# Designing a minibinder against a SET domain-containing protein

A protein surface that mixes charged side chains, exposed backbone and nonpolar patches poses a problem of chemical matching. A binder must cover the nonpolar groups while replacing the hydrogen bonds that polar groups lose when water is displaced. Here a 75-residue helical minibinder faces such a surface on a SET domain-containing protein from Clupeocephala.

Target sequence: MEMSATRPQRAKRNAKQDAAYYCSLGKDKEGFEAKYIDSFKGRGVFSCRPFEKGDFLFEYRGEVITKKEQENRERIYHNALKVFMFDFQFNGQQLCVDAAREDGSLGRLVNDDEVNPNSKIKVTRVDGRPHLCLFAIKDIGSGEEITYNYGNSDWPWRSKVVI

Starting binder: MEGIYKKLSEKEKQAFRKFLKELLKSAKAAGLEAEAREIERALKSSGDPESKAEELISEYRLAFREFLEEFRKNQ

A model of the two together, with the target as the first chain:
């Protein structure tokens, strides 16, 4: 008598476990590529396979610095470098990820979409330390550009509405 | 594919060279040595500086757009 048994599919890491793994590794997971879009946007990050709502994508990787250190750096940073700074709060403290150092990571290349982004940055605790992680907020198809809402309404590439 | 740098006017290329010199100064002061070397390659006449300029425009796309819009506004 042959037992009819289906080997259970191993549970995938949930989004938080997945984020913790890659943040600790200091590398981006596979499934994305940076590509040139056009003269207005420059480069962007594109999915190479489908992702589901809630999936971890990749980290906005850089140096975590205090607000005081951010202010010190802003005195010498050209505006082209300042745009890589991402402010956040962690445990009631104002912090910043400074991604001005080019490190081959994907997060620093992700474009803004005020209207219809497909991802969101969340502060994620990994081994007691803060990381900025992008998560899908809707299903993402293969070939789709990864975007998030940068937040600040004064970004120069956004259309300005005349009231 | 024809890049953004190649489409710039000669006045725009000259202004962009100034932009790169200011960025280089900042990168050096910030200890961003690899980035400074890439910017220096775009400023030198040897190698393929147009290809490097296109890479830098893509890398610093947000500030480049602001620079170009401001430059054109003042022409």
């Amino acid at each position: 008598m042959e037992m009819s048994a289906t080997r259970p599919q191993r549970a995938k890491r949930n989004a938080k476990q997945d984020a913790a793994y890659y943040c600790s590794l200091g590398k981006d997971k596979e499934g994305f590529e940076a590509k040139y879009i056009d003269s207005f946007k420059g480069r962007g990050v594109f999915s190479c396979r489908p992702f589901e709502k809630g999936d971890f994508l990749f980290e906005y990787r850089g140096e975590v610095i205090t607000k005081k250190e951010q202010e010190n750096r802003e005195r010498i940073y050209h505006n082209a470098l300042k745009v890589f700074m991402f402010d956040f709060q962690f445990n009631g403290q104002q912090l910043c990820v400074d991604a001005a150092r080019e490190d081959g990571s994907l997060g620093r290349l992700v474009n803004d979409d005020e209207v219809n982004p497909n991802s969101k940055i969340k502060v994620t605790r990994v081994d007691g330390r803060p990381h900025l992680c992008l998560f899908a907020i809707k299903d993402i198809g293969s070939g789709e550009e990864i975007t998030y809402n940068y937040g600040n309404s004064d970004w120069p590439w956004r259309s300005k509405v005349v009231i | 594919m024809e890049g953004i740098y190649k489409k710039l006017s000669e006045k725009e290329k000259q202004a962009f060279r100034k932009f790169l010199k200011e960025l280089l100064k900042s990168a050096k002061a910030a200890g961003l040595e690899a980035e400074a070397r890439e910017i220096e390659r775009a400023l030198k006449s040897s190698g393929d500086p147009e290809s490097k300029a296109e890479e830098l425009i893509s890398e610093y796309r947000l500030a480049f757009r602001e620079f170009l819009e401001e430059f054109r506004k003042n022409q």

All structures and changes in binding are computational predictions, unconfirmed by measurement. Each variant is built on the baseline, the best design up to that point, and compared with it. Replacements are always in the binder, and target residues are identified as such.

1. The first variant combines F19W and L62Y. F19, in helix 1, rests against target H78, while L62, in helix 4, lies against target V83 and W157. The predicted call is better binding, and this variant becomes the baseline. W19 adds a hydrogen bond to target H78 and reaches A80. Y62 lies against target Y150 and W157 and hydrogen-bonds to N111 and the D112 backbone. Both new rings carry a hydrogen-bond donor, which probably suits these partly polar surroundings, although their contributions cannot be separated.

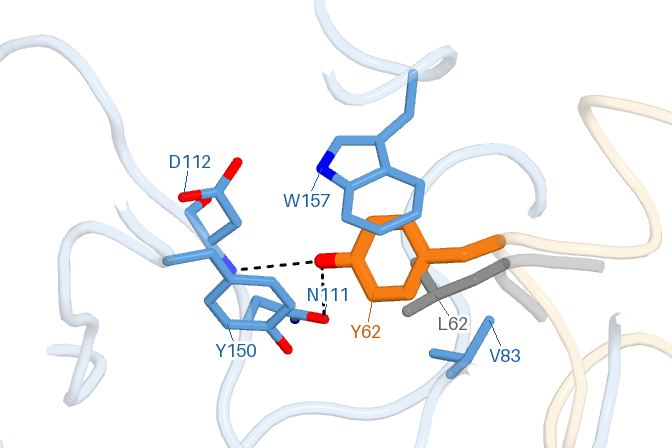
L62Y near target V83, N111, D112, Y150 and W157, with the old side chain gray, the new one orange and target residues blue. Here and below, any dashes link polar atoms that lie close in one sampled model; the text goes by what most predictions agree on, which may be fewer bonds.

2. Next come L23W, A30G, S58N and R61M. L23 contacts target H78, A80 and L81, A30 meets target Y77, and S58 only grazes the surface. R61 hydrogen-bonds to target N111 and the backbone of K41 and L109. Relative to the baseline, these replacements make a far poorer predicted binder, with no reliable placement on the target. Methionine cannot reproduce arginine's hydrogen bonds, and tryptophan may crowd position 23.

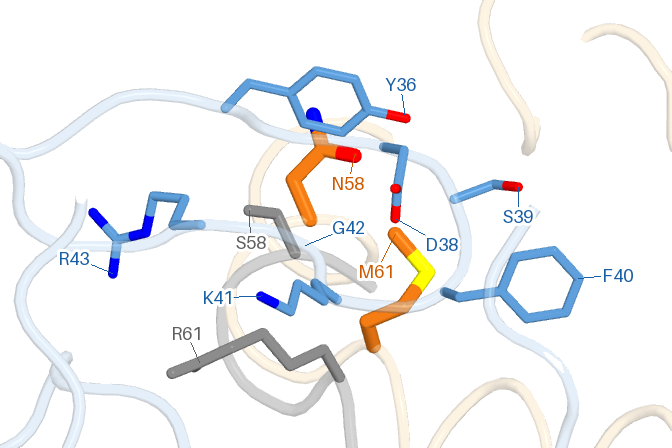
R61M and S58N beside target Y36 and the D38–R43 segment.

3. W19H and L32E alter the ring at target H78 and a loop leucine touching target L81 and R101. The prediction is a large regression from the baseline, and the binding geometry becomes uncertain. Glutamate might seem a partner for target R101, but it also puts charge beside a leucine, and histidine offers less surface than tryptophan.

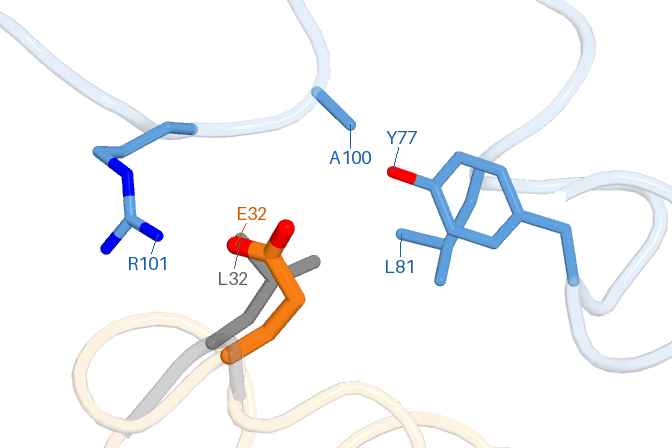
L32E, superimposed on the baseline pose, near target Y77, L81, A100 and R101.

4. This variant carries I4V, A27K, E35Q and R65I. I4 touches target S39, A27 skims target L81, and E35 hydrogen-bonds to the target E102 backbone. R65 lies against target F40 and W157 and bonds to the F40 backbone. Set against the baseline, the variant is expected to bind much more weakly, and no dependable complex emerges. Isoleucine's lack of arginine's reach and donors is one plausible cause.

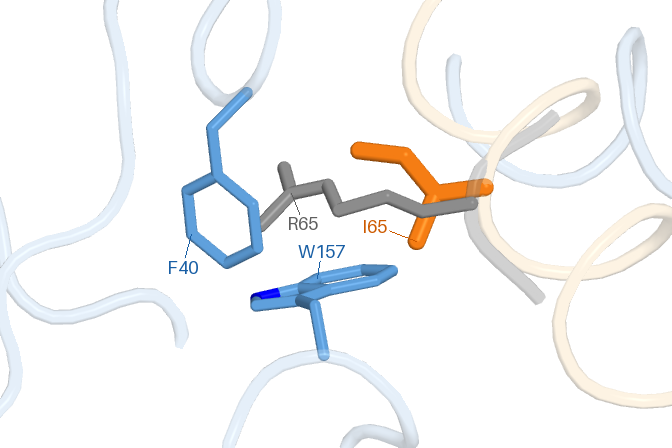
R65I, superimposed on the baseline pose, near target F40 and W157.

5. S26F and E35N replace two residues that bond to target backbone, S26 at I76 and H78, and E35 at E102. The computed call is far worse, with the binder's position unresolved. Serine sits close to the target main chain, where a phenyl ring would probably clash and could supply no equivalent bond.

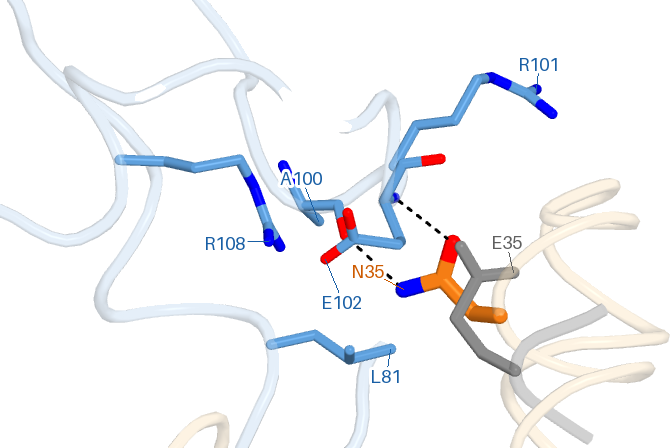
E35N near target L81, A100, R101, E102 and R108.

6. W19K and S58Y change the tryptophan at target H78 and A80 and the helix 3 serine that brushes target Y36, G42 and R43. The pair makes a much poorer binder in the prediction, without a credible pose. Lysine gives up the flat ring, and tyrosine may need more room than position 58 offers.

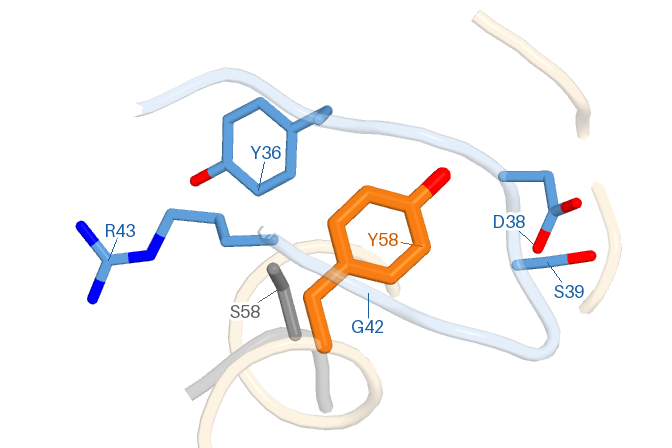
S58Y near target Y36, D38, S39, G42 and R43.

7. R61D and Y62M replace neighbors that both hydrogen-bond to target N111. The modelled result is a steep regression. D61 touches target G42 and bonds to the R43 backbone, but the bonds to K41, L109 and N111 are gone. M62 still meets target Y150 and W157, without tyrosine's hydrogen bonds. Nonpolar contact seems insufficient to make up for the lost polar network.

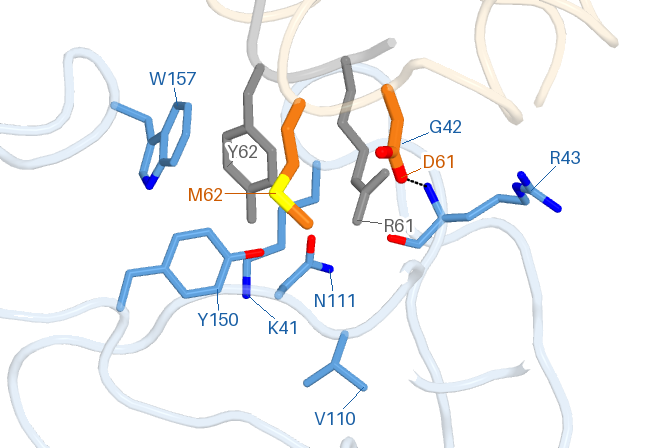
R61D and Y62M among target K41, G42, R43, N111, Y150 and W157.

8. Here the replacements are A27D, A30Y, E69D and R72H. The alanines face target L81 and Y77, respectively, E69 grazes target P156, and R72 has no consistent partner. The variant is predicted to be a far weaker binder and finds no settled orientation. Charge beside target L81 or bulk against Y77 could disturb the seating of helix 1.

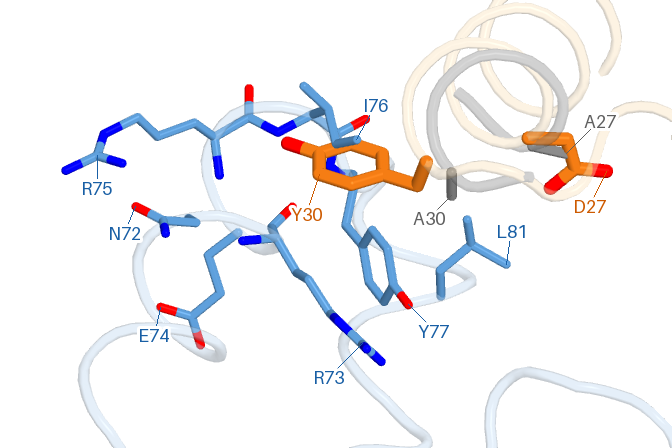
A30Y and A27D, superimposed on the baseline pose, near target I76, Y77 and L81.

9. L23S, S58T, E59K and R65Q are made together. L23 covers target H78, A80 and L81, S58 makes marginal contact, and R65 spans target F40 and W157. E59 forms salt bridges with target R43 and R108, though it lies near the like-charged E102. The predicted call is much worse, and no pose can be trusted. Lysine would face positive charges, while serine at 23 removes nonpolar surface.

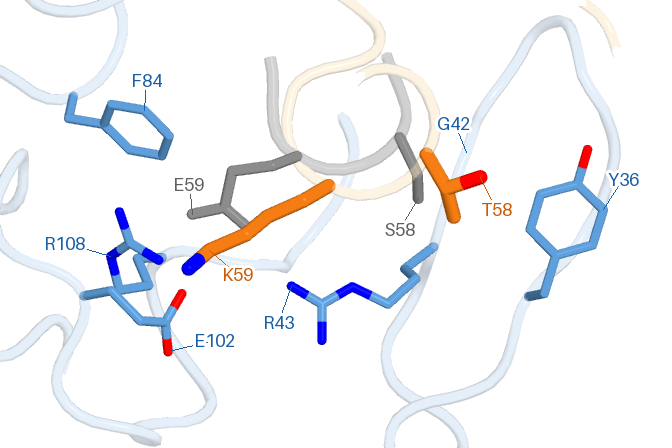
E59K and S58T, superimposed on the baseline pose, near target Y36, R43, E102 and R108.

10. L32V and Y62H alter the leucine at target L81 and R101 and the tyrosine bonded to target N111 and D112. Together they make a far poorer predicted binder. The pose shifts, and V32 touches target A100 and R101 but misses L81. H62 meets target P156 and W157 and loses tyrosine's hydrogen bonds. Both side chains may be too short to hold the earlier arrangement.

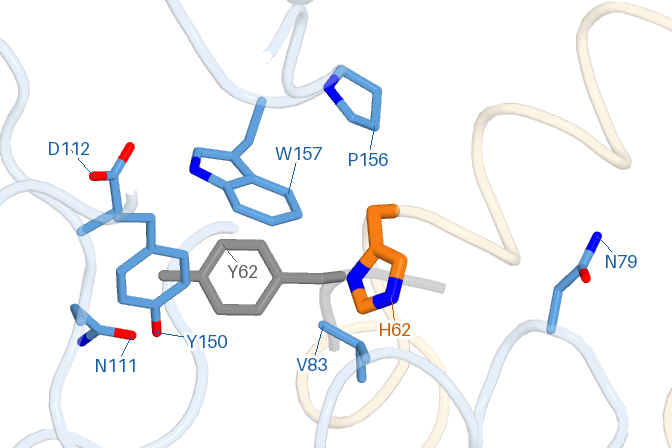
Y62H near target V83, N111, D112, Y150, P156 and W157.

11. This variant combines A27L, L32F, R61K and E69R. A27 and E69 only brush target L81 and P156, respectively. L32 contacts target L81 and R101, and R61 bonds to target K41, L109 and N111. The prediction is an improvement, and all four replacements enter the baseline. L27 now rests on target L81, and F32 spreads across target Y77, L81, A100 and R101. K61 bonds to target N111 and the K41 and R43 backbone, while R69 bonds to target S159. A few contacts lapse, including that of E35 with target E102. Fuller coverage around target L81 probably helps, but no replacement can take sole credit.

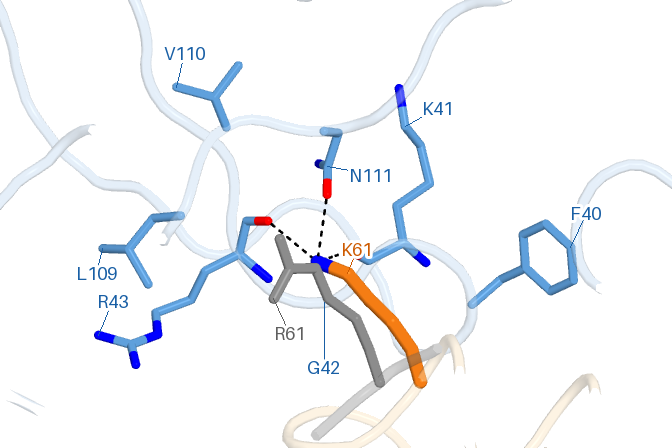
R61K near target F40–R43 and L109–N111.

12. K7L, F32W, E59D and K61Q follow. K7 touches target I163, F32 covers the patch around target L81, E59 pairs with target R43, and K61 bonds to target K41, R43 and N111. Against the new baseline, the variant is computed to bind far more weakly. L7 has no lasting contact and W19 loses its bond to target H78, yet W32, D59 and Q61 keep their predecessors' main partners. The contacts do not explain so large a decline.

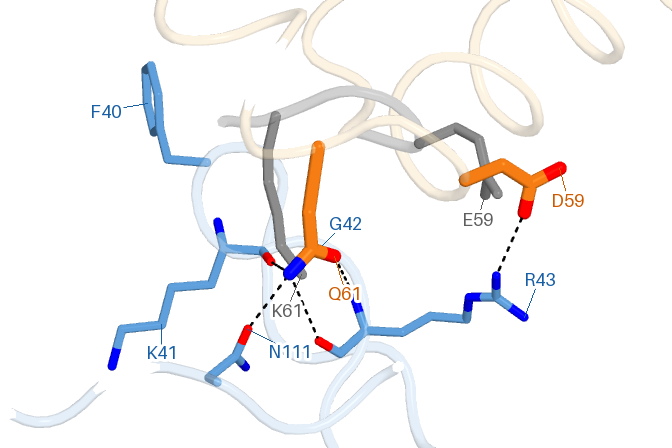
K61Q and E59D near target F40, K41, G42, R43 and N111.

13. Y62Q and L68V change the tyrosine among target V83, N111, D112, Y150 and W157, and the leucine against target V161. The predicted call is worse. Q62 touches target V83 and W157 and bonds to Y150, but no longer bonds to N111 or D112. V68 loses steady contact, and R69 trades target S159 for a salt bridge with D154. The new polar contacts apparently fail to offset the losses.

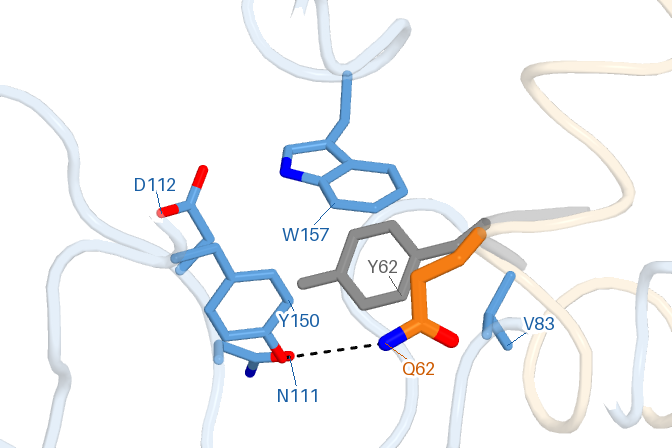
Y62Q near target V83, N111, D112, Y150 and W157.

14. S26N and A29E replace the serine bonded to the target I76 and H78 backbone and the alanine against target I76. They make a much poorer predicted binder, whose placement is uncertain. Asparagine can form hydrogen bonds, but this close approach may leave no room for it or for a charged neighbor.

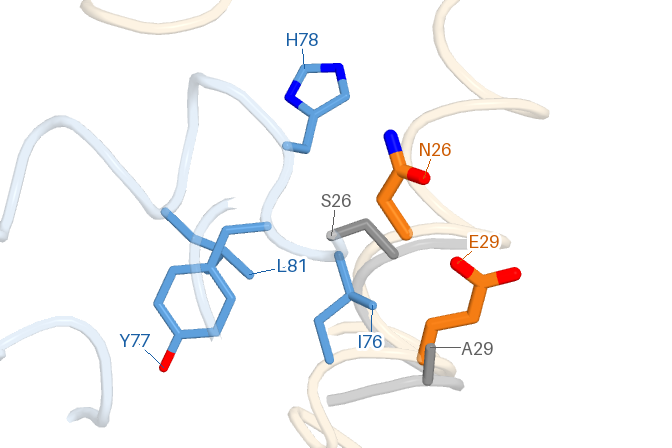
S26N and A29E, superimposed on the baseline pose, near target I76, Y77, H78 and L81.

15. This variant contains F32H, E54L, Y62E and L68H. F32 covers target Y77 and L81, E54 skims target S39, Y62 adjoins target Y150 and W157, and L68 meets target V161. The computation gives a large regression and no reliable complex. Making three largely nonpolar contacts more polar probably raises the cost of shedding water.

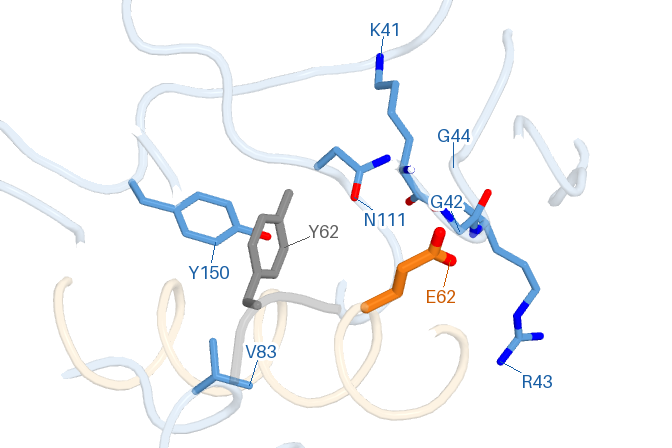
Y62E, superimposed on the baseline pose, near target K41–G44, V83, N111 and Y150.

16. G3I, A29R, A63K and L68I come next. G3 grazes target S39, A29 meets target I76, A63 lies against target N79 and A80, and L68 touches target V161. The variant is expected to be a far weaker binder, with no well-defined pose. Long, charged side chains may not fit where the alanines sit.

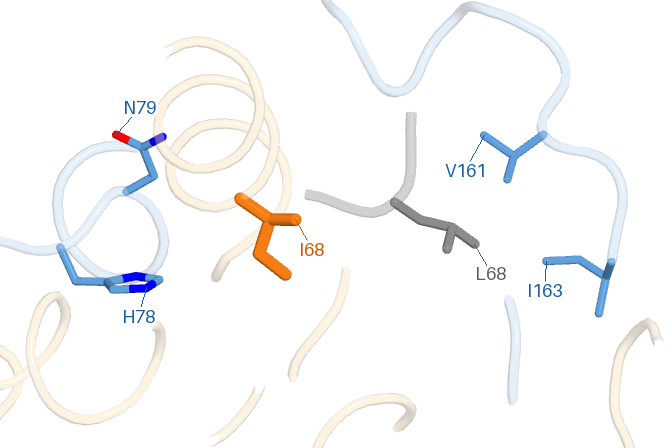
L68I, superimposed on the baseline pose, near target H78, N79, V161 and I163.

17. W19F, A30N, Y62D and E66Y alter contacts with target H78, Y77, the N111 region and N79, respectively. The modelled call is far worse, and docking is unreliable. F19 is compatible with the starting complex, so the other replacements are likelier causes, among them the loss of the ring and hydroxyl at 62.

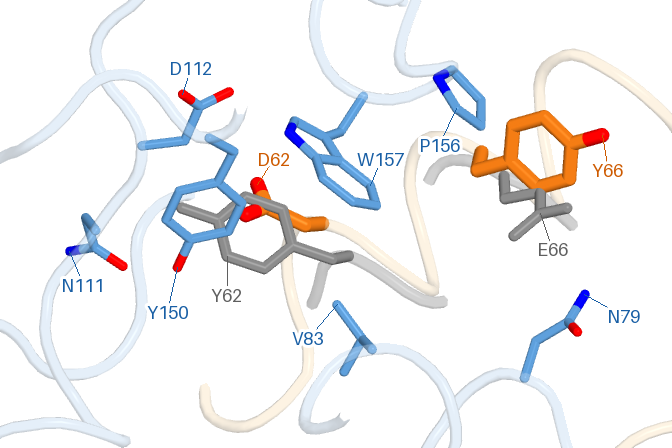
Y62D and E66Y, superimposed on the baseline pose, near target N79, N111, D112, Y150, P156 and W157.

18. S58A and E59W replace a serine lightly touching target Y36 and the glutamate paired with target R43. They make a poorer predicted binder. A58 settles against target Y36, but W59 only grazes target R43 and F84, and W19 loses its bond to target H78. The salt bridge may be worth more than any relief from repulsion by target E102.

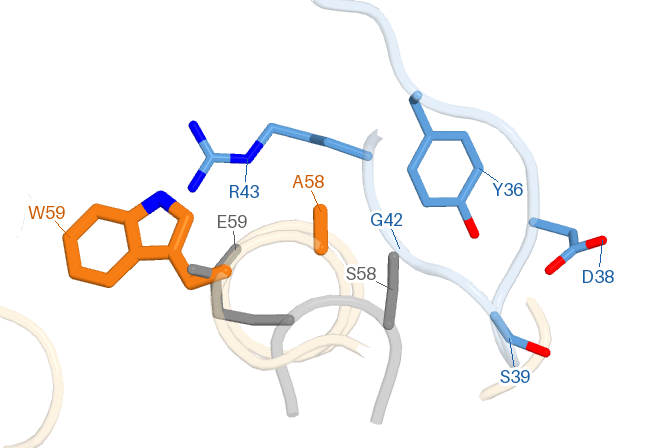
S58A and E59W near target Y36, D38, S39, G42 and R43.

19. F32L and Y62D remove the rings beside target L81 and W157, respectively. The prediction is a large regression, with no trustworthy arrangement of the complex. Leucine at 32 is tolerated in earlier baselines, so suspicion falls mainly on aspartate, which would bring a short, charged group into largely aromatic surroundings.

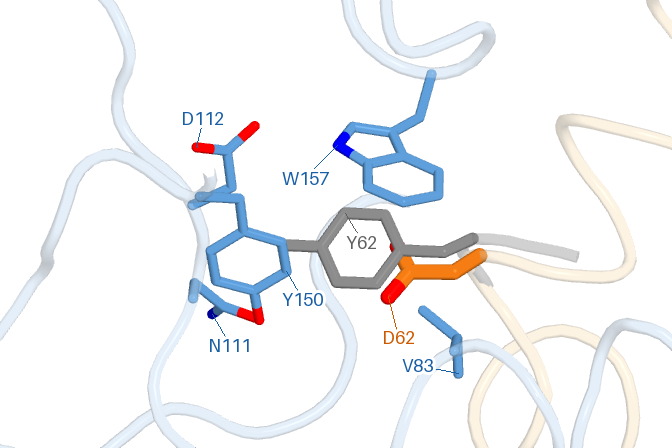
Y62D, superimposed on the baseline pose, near target V83, N111, D112, Y150 and W157.

The best design overall is variant 11, carrying F19W, A27L, L32F, R61K, L62Y and E69R. It is predicted to bind far better than the starting design, with a confidently modelled interface.

Final binder: MEGIYKKLSEKEKQAFRKWLKELLKSLKAAGFEAEAREIERALKSSGDPESKAEELISEYKYAFREFLREFRKNQ

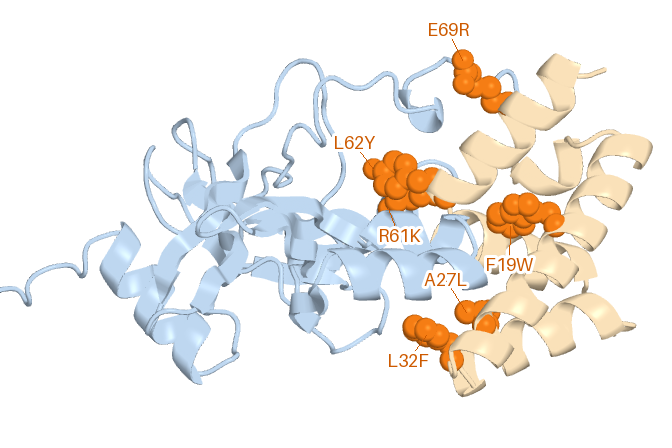
The final complex, with the target pale blue, the binder pale orange and side chains that differ from the start shown as orange spheres.

Because every variant combines replacements, the preferences at single positions remain inferences. Along the target's I76–L81 stretch, the predictions favor tryptophan at binder position 19, leucines at 23 and 27, and phenylalanine at 32. Where helix 1 approaches most closely, they favor small residues: serine at 26 to bond with the target backbone, and alanines at 29 and 30.

In and around helix 4, they favor tyrosine at 62, whose ring meets target Y150 and W157 while its hydroxyl can reach N111 and D112. Position 61 suits a long, positively charged donor, lysine or arginine, and position 59 suits glutamate opposite target R43. Alanine at 63, arginines at 65 and 69, glutamate at 66 and leucine at 68 complete this face. The predictions disfavor enlarging the close-fitting serine at 26 or the alanines at 29, 30 and 63, placing acidic residues against the nonpolar patches, and removing the hydrogen-bond donors at 61 and 62.